# Nanobody variants against a GDSL esterase/lipase

The target is a GDSL esterase/lipase from Pentapetalae.

Target sequence: MTSQLAWTIEQLYQQGGRIFWIHNTGPLGCLPLCVGHKQPEPSDLDQNGCLKPYNEVAQEFNRQLKERVLNLRAQLSDAVLTYVDLYTAKYTLISEAEKYGFSDPLAQCCGSYGDSPFHCGRNTTVNGTEVIGGSCSNPSQYISWDSVHYSDAANQWVAQRIMDGSFSDPPVSITEACRKPPHF

Starting nanobody and first template, numbered sequentially: DVQLVESGGGSVQAGGSLRLSCAASGKIYVNYAMGWFRQAPGKEREGVAAGRRYGPRKYYADSVKGRFTVSLDNAENTVYLQMNSLKPEDTALYYCAARPLYYGGPLEKEAYDYWGQGTQVTVSS

The predicted pose of the binder on its target:
Amino acid sequence: MTSQLAWTIEQLYQQGGRIFWIHNTGPLGCLPLCVGHKQPEPSDLDQNGCLKPYNEVAQEFNRQLKERVLNLRAQLSDAVLTYVDLYTAKYTLISEAEKYGFSDPLAQCCGSYGDSPFHCGRNTTVNGTEVIGGSCSNPSQYISWDSVHYSDAANQWVAQRIMDGSFSDPPVSITEACRKPPHF
Amino acid sequence: DVQLVESGGGSVQAGGSLRLSCAASGKIYVNYAMGWFRQAPGKEREGVAAGRRYGPRKYYADSVKGRFTVSLDNAENTVYLQMNSLKPEDTALYYCAARPLYYGGPLEKEAYDYWGQGTQVTVSS
Repeated sequence: MTSQLAWTIEQLYQQGGRIFWIHNTGPLGCLPLCVGHKQPEPSDLDQNGCLKPYNEVAQEFNRQLKERVLNLRAQLSDAVLTYVDLYTAKYTLISEAEKYGFSDPLAQCCGSYGDSPFHCGRNTTVNGTEVIGGSCSNPSQYISWDSVHYSDAANQWVAQRIMDGSFSDPPVSITEACRKPPHF
Repeated sequence: DVQLVESGGGSVQAGGSLRLSCAASGKIYVNYAMGWFRQAPGKEREGVAAGRRYGPRKYYADSVKGRFTVSLDNAENTVYLQMNSLKPEDTALYYCAARPLYYGGPLEKEAYDYWGQGTQVTVSS
């Protein structure tokens, strides 16, 4: 996967692209889809209740992605490649959920997993009655909308930190990332 | 079929302690997150404490933080509420409840599908 991204950047560069904004992968083990596995081993949970093996896969992917970005910077010396640490931004939100007005950082607002699981917005039959996958009444208190997608409130929180450069390498706002470097 | 059965309620003097127990069916315990709620006469039922059978996070109402502790015994499919430094304001009918494992808010009564019959706690001055 990291090789395919690097190849794509090289193709865009050959076509005149010079400014790249690159996001890494978030903490997969904190998604309701992943953490909602039945009976996880307690030793597989981190201090926030996320699945360590899934987050370790994401972290290894991010390590490899960063290495390729560094190599591309050396190869494409007149291009500007900004590496954005989405993993750390999202994991910070998970670990400090209560500070930012979110409740259970691992719970989803729409859909359910459990004895009678249902997907968000999908019909299912319970005791011969059709039911629609419901949503919670207060979506702004959830990080996760459904099993894989963040809520509007959580997306806004992440976007603000991404746009101001708090999680960028180099640490640059998105408006500054479009500027031509001084030596070129 | 009985799903959630509370016990351990009773009368105690202010400053005392009680431990509530909730025996859950294995199907409920394995597939649901557990919570404790209470209802005083003339008041709305309110969330008190909640947790999952695995994971580090426990949730508490501000009014009970530092005094109450929720814990789970996975071997017995049992949820406990240890209540210390009890106040007359803690007098209520206490309910054990279960919500889908990763759905809804831990202290939101509307997220909970299953409810016990309740056990009375009375704290005298």

All structures and binding effects here are computed, and only experiments could confirm them.

## Variant 1: arginine 52 to asparagine, tyrosine 102 to leucine

This pair is worth a look, because it is predicted to impair binding severely. In the template, Arg52 (CDR2) forms a salt bridge with target Asp104, while Tyr102 (CDR3) rests against target Val35, Gly36 and Leu106. The variant has no reliable pose and is dropped. Neutral asparagine cannot keep the salt bridge, which may explain the loss.

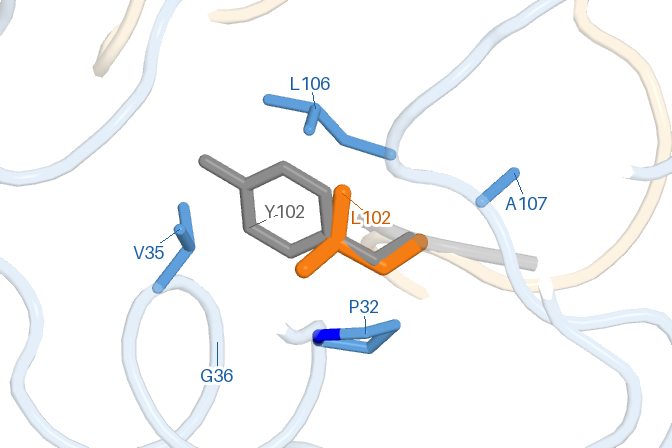
Tyrosine 102 to leucine near target Val35, Gly36 and Leu106, with the old side chain gray, the new orange and target residues blue. The close-ups each come from a single predicted structure, whose polar contacts are dashed; the text goes by what most predictions agree on, which may be fewer bonds.

## Variant 2: tyrosine 32 to lysine, tyrosine 54 to tryptophan

The predicted effect of these changes is much weaker binding, so the template stays. Its Tyr32 (CDR1) lies against target Asp115, and its Tyr54 (CDR2) against target Pro42. Lysine might have paired with the aspartate, but no convincing complex emerges to show which change hurts.

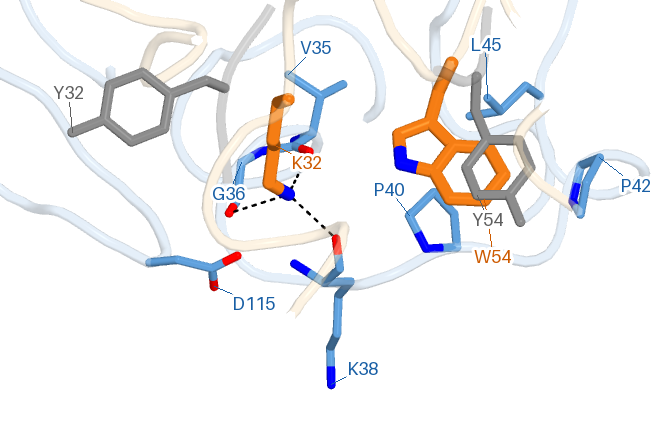
Tyrosine 32 to lysine and tyrosine 54 to tryptophan, with target Pro42 and Asp115.

## Variant 3: arginine 52, tyrosine 102 and tyrosine 114 to phenylalanine, tyrosine 54 to lysine

Predicted outcome for these four changes: a large loss of affinity. Binder Tyr114 only grazes target Asp115, but the other three positions hold real contacts. The variant cannot be placed reliably and is discarded. As in variant 1, the charge facing target Asp104 is gone, a plausible but unisolated cause.

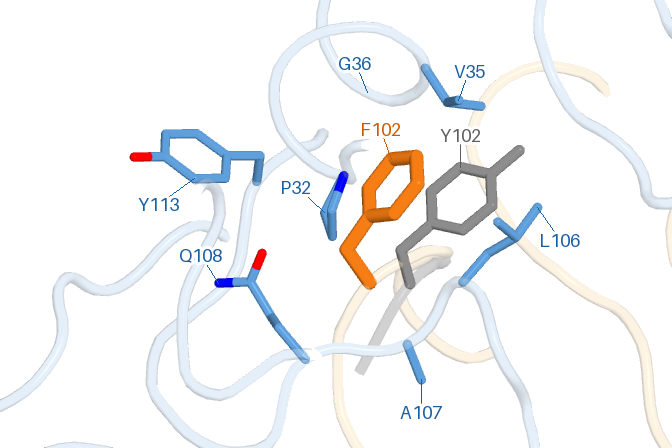
Tyrosine 102 to phenylalanine near target Val35, Gly36 and Leu106.

## Variant 4: proline 56 to threonine, glycine 105 to leucine

In the model, this pair appears to boost binding, and it becomes the template. Leu105 (CDR3) keeps the glycine's backbone hydrogen bond to target Tyr142 and adds packing against target Ser103, Gln141 and Tyr142. Thr56 (CDR2) only brushes target Gln47, where proline lay along residues 47 to 49.

CDR1 also shifts: Val30 meets target Pro40 and Pro42, Asn31 bonds to the backbone of target Val35, and Tyr32 leaves target Asp115. Surface buried by the leucine is a plausible source of the gain.

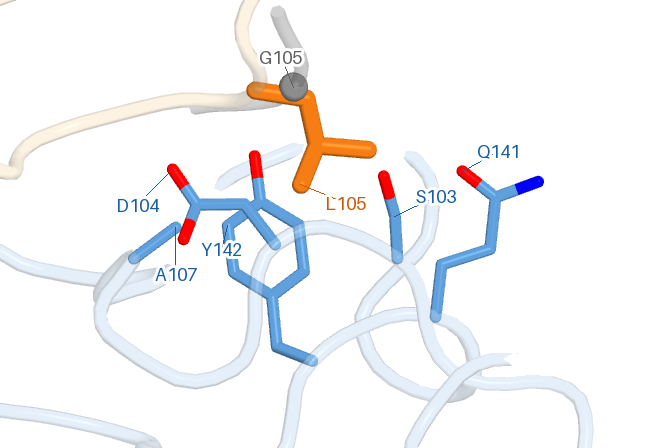
Glycine 105 to leucine beside target Ser103, Gln141 and Tyr142.

## Variant 5: tyrosine 103 to tryptophan, glycine 104 to serine

The binder bearing these CDR3 changes is predicted to fall far below the template, which stays. Binder Tyr103 normally covers target Cys109, Cys110 and Gly111, and Gly104 shares a backbone hydrogen bond with target Gln108. The larger ring may fit poorly, but no dependable pose shows this.

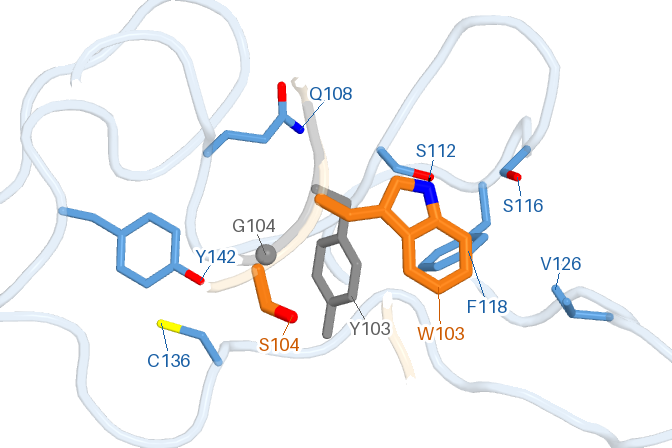
Tyrosine 103 to tryptophan and glycine 104 to serine near target Gln108, Ser112 and Phe118.

## Variant 6: glycine 104 to serine, tyrosine 114 to glycine

This combination is notable for a sharp predicted drop in binding and is not kept. Binder Tyr114 has no stable target contact here, though it might support CDR3. Both Ser104 variants lack a reliable pose, so a polar group beside target Gln108 may be unwelcome, but serine is never tested alone.

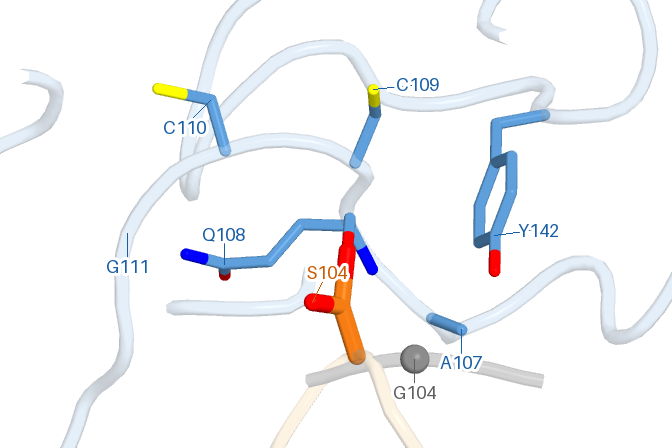
Glycine 104 to serine near target Gln108, Cys109 and Tyr142.

## Variant 7: tyrosine 103 to phenylalanine, leucine 105 to glycine

The computed effect of this pair is weaker binding, and the template stands. Phe103 retains the tyrosine's contacts and also reaches target Ser112, Phe118 and Gly134. Gly105 keeps the backbone bond to target Tyr142 but gives up the leucine's packing. Together with variant 4, this suggests that the leucine matters, although the missing hydroxyl at binder position 103 could contribute.

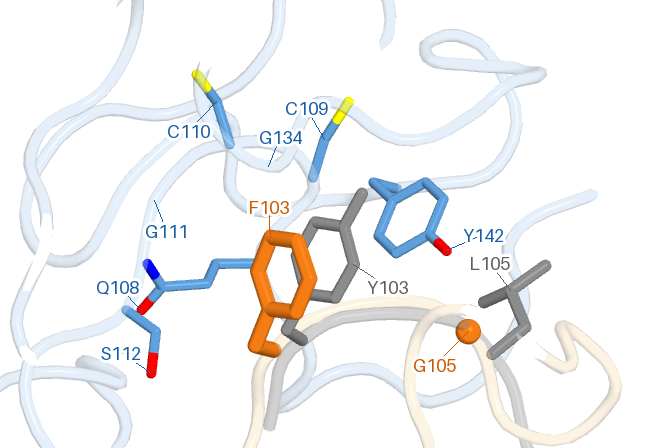
Tyrosine 103 to phenylalanine and leucine 105 to glycine, with target Cys109, Gly111 and Tyr142.

## Variant 8: arginine 57 to asparagine, tyrosine 103 to threonine

Predicted outcome for this pair: affinity falls steeply, so neither change is kept. Arg57 (CDR2) forms a salt bridge with target Glu98, bonds to target Asn48 and the backbone of Ile94 and Ser95, and leans on target Pro105. Asparagine lacks that reach and charge, while threonine removes the ring over target Cys109. Either could explain the absence of a credible pose.

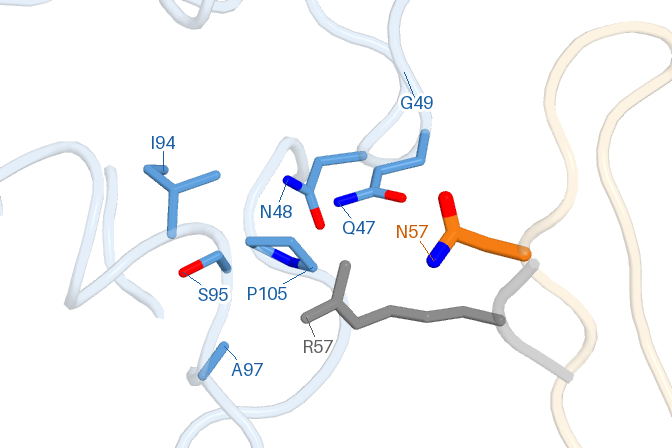
Arginine 57 to asparagine near target Asn48, Ile94 and Ser95.

## Variant 9: valine 30 to isoleucine, tyrosine 54 to leucine

By computation, these changes appear to compromise binding and are set aside. Leu54 still touches target Pro42 and Leu45, but Ile30 loses the valine's hold on target Pro40, Pro42 and Leu45. Binder Asn31 loses its bond to target Val35, and binder Leu101 leaves target Tyr113. This patch may need a close fit more than hydrophobicity alone.

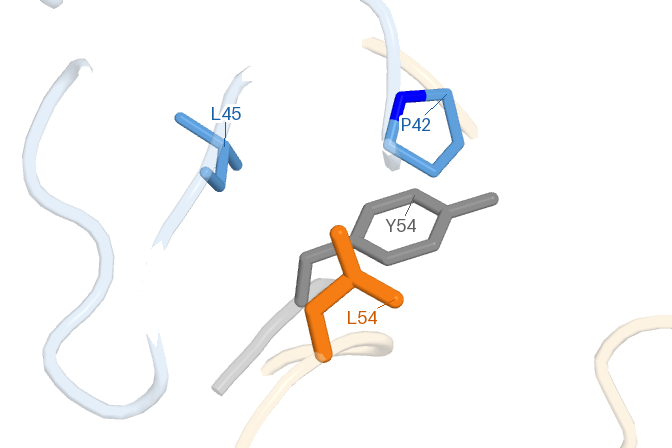
Tyrosine 54 to leucine beside target Pro42 and Leu45.

## Variant 10: asparagine 31 to tryptophan, glycine 104 to tyrosine

The binder carrying these changes is predicted to do far worse than the template and is dropped. Both positions normally bond to the target's backbone, Asn31 at Val35 and Gly104 at Gln108. Large rings might disrupt these close approaches, but the pose is too uncertain to tell.

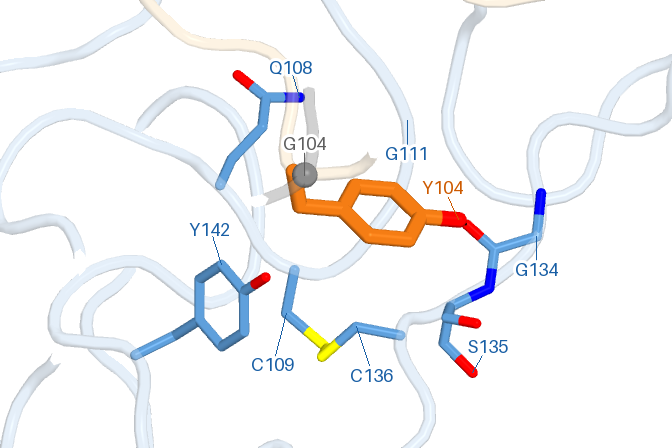
Glycine 104 to tyrosine near target Gln108, Cys136 and Tyr142.

## Variant 11: arginine 57 to threonine, tyrosine 114 to methionine

This pair deserves attention, because it greatly impairs predicted binding. No trustworthy pose forms, and the template remains. Since binder Tyr114 has no lasting target contact, the likelier cause is the loss of Arg57's network around target Glu98, echoing variant 8.

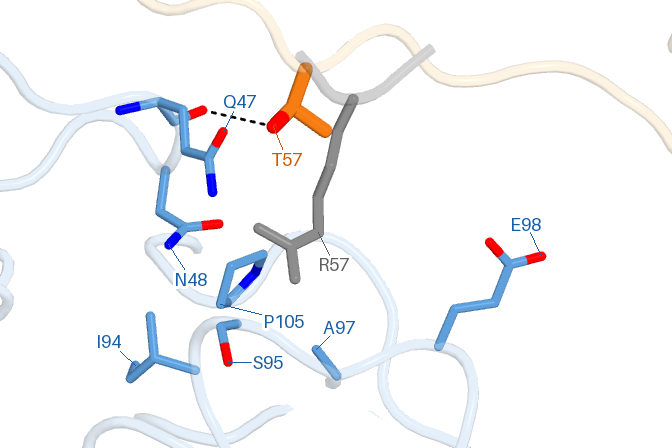
Arginine 57 to threonine near target Asn48, Glu98 and Pro105.

## Variant 12: leucine 101 to asparagine, tyrosine 102 and glycine 104 to leucine, aspartate 113 to glutamate

The predicted effect of these CDR3 changes is stronger binding, making this the new template. Leu102 packs against target Pro32, Val35 and Gly36, and Leu104 reaches target Cys136. Both keep their backbone bonds to target Gln108, so binder position 104 need not be glycine. Glu113, whose predecessor hardly touched the target, bonds to target Ser116 despite the like charge of nearby target Asp115. Binder Tyr114 gains a bond to that aspartate.

Against this, Asn101 only skims target Tyr113, where leucine packed. Binder Tyr59 loses its hydrogen bonds, and binder Arg99 its salt bridge to target Asp104. No single change can be credited, but Leu102's presence points further to the loss of Arg52 in variant 1.

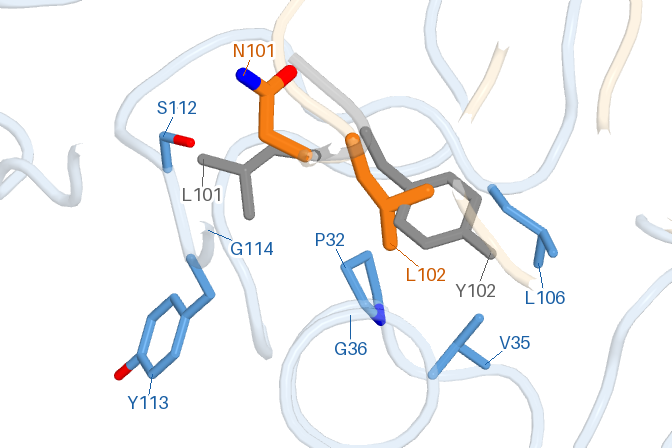
Tyrosine 102 to leucine and leucine 101 to asparagine, with target Pro32, Val35 and Tyr113.

## Variant 13: tyrosine 54 to glutamine, leucine 102 to isoleucine, leucine 104 to methionine, tyrosine 114 to isoleucine

Predicted outcome for this set: a major loss of affinity, so the template stays. The changes remove the ring over target Pro42 and Leu45, reshape both residues flanking target Gln108, and delete a hydroxyl bonded to target Asp115. Without a reliable pose, their effects cannot be separated.

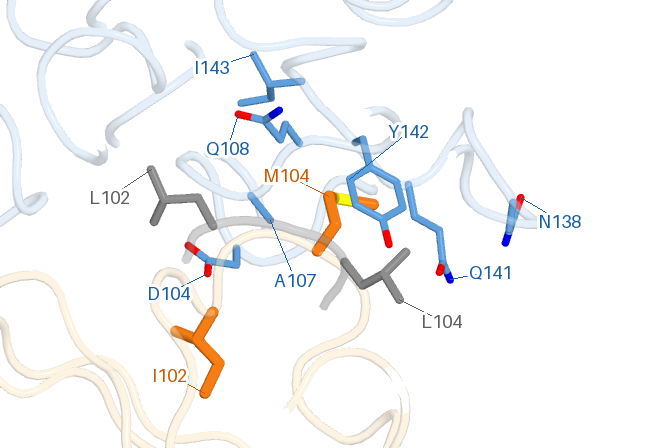
Leucine 104 to methionine and leucine 102 to isoleucine, overlaid on the template's pose near target Ala107, Gln108 and Tyr142.

## Variant 14: asparagine 101 and tyrosine 103 to aspartate

According to the model, this pair appears to weaken binding badly, leaving no convincing pose, and it is dropped. Binder Asn101 has only glancing contacts, but Tyr103 packs against target Cys109, Ser112 and Phe118. A carboxylate probably suits that largely nonpolar patch poorly, and target Asp104 and Asp115 may repel the added charges.

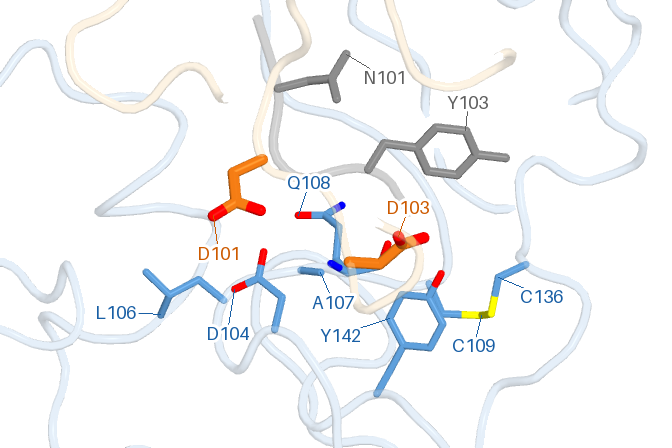
Tyrosine 103 and asparagine 101 to aspartate, overlaid on the template's pose near target Asp104, Gln108 and Cys109.

## Variant 15: tyrosine 32 to asparagine, glutamate 113 to arginine

The binder bearing this pair is predicted to perform like the template, which is retained. Arg113 removes the charge conflict with target Asp115, keeps one bond to target Ser116 and touches target Asn127. Asn32 loses the hydrogen bond that Tyr32 makes to target Asp115 in this template. Binder Asn101 gains bonds, while binder Asn31 switches from target Val35 to Gly49. Gains and losses may cancel.

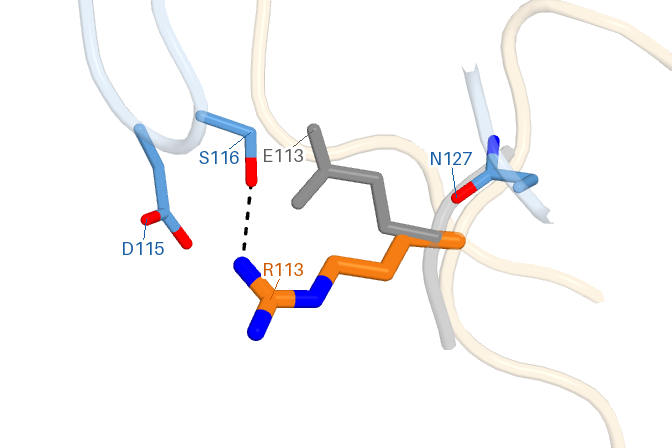
Glutamate 113 to arginine beside target Asp115, Ser116 and Asn127.

## Variant 16: tyrosine 32 to methionine, alanine 33 to valine

These CDR1 changes merit a look, because they improve predicted binding, and both are kept. Neither new residue touches the target consistently. Binder Tyr29 takes over Tyr32's hydrogen bond to target Asp115, giving up its own to target Gln39, and binder Glu113 loses its backbone bond to target Ser116. The contacts do not explain the gain, which may come from loop shape.

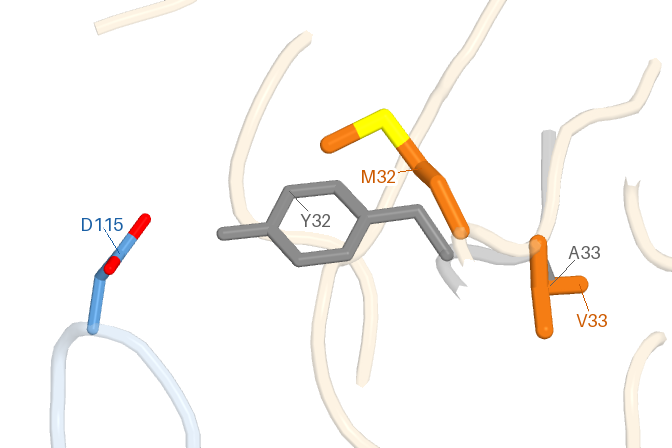
Tyrosine 32 to methionine and alanine 33 to valine, with target Asp115.

## What the predictions favor

The best design is variant 16, which also carries the changes from variants 4 and 12. Its modelled interface is confident, and its predicted binding is far better than the starting nanobody's.

Final sequence: DVQLVESGGGSVQAGGSLRLSCAASGKIYVNMVMGWFRQAPGKEREGVAAGRRYGTRKYYADSVKGRFTVSLDNAENTVYLQMNSLKPEDTALYYCAARPNLYLLPLEKEAYEYWGQGTQVTVSS

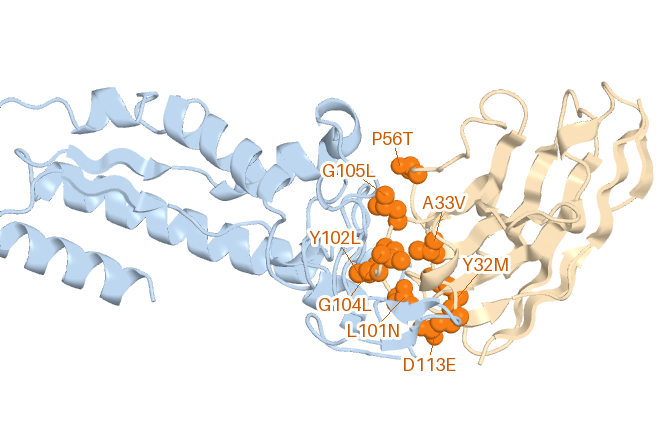
The final complex, with the target pale blue, the binder pale orange and side chains that differ from the start as orange spheres.

The predictions favor long, positive side chains at binder positions 52 and 57, facing target Asp104 and Glu98. In CDR3, they favor backbone bonds to target Gln108 and Tyr142, with leucines at 102, 104 and 105 covering the surface around target Val35, Cys136 and Tyr142. Binder position 103 suits tyrosine, over target Cys109 and Phe118. At the edges, binder Val30 and Tyr54 fit against target Pro42, while the hydroxyls of binder Tyr29 and Tyr114 bond to target Asp115.

The models argue against neutralizing either arginine, shrinking Leu105, placing tryptophan or a small polar residue at binder position 103, or placing serine or tyrosine at 104. Each of these lessons is an inference from changes made in combination.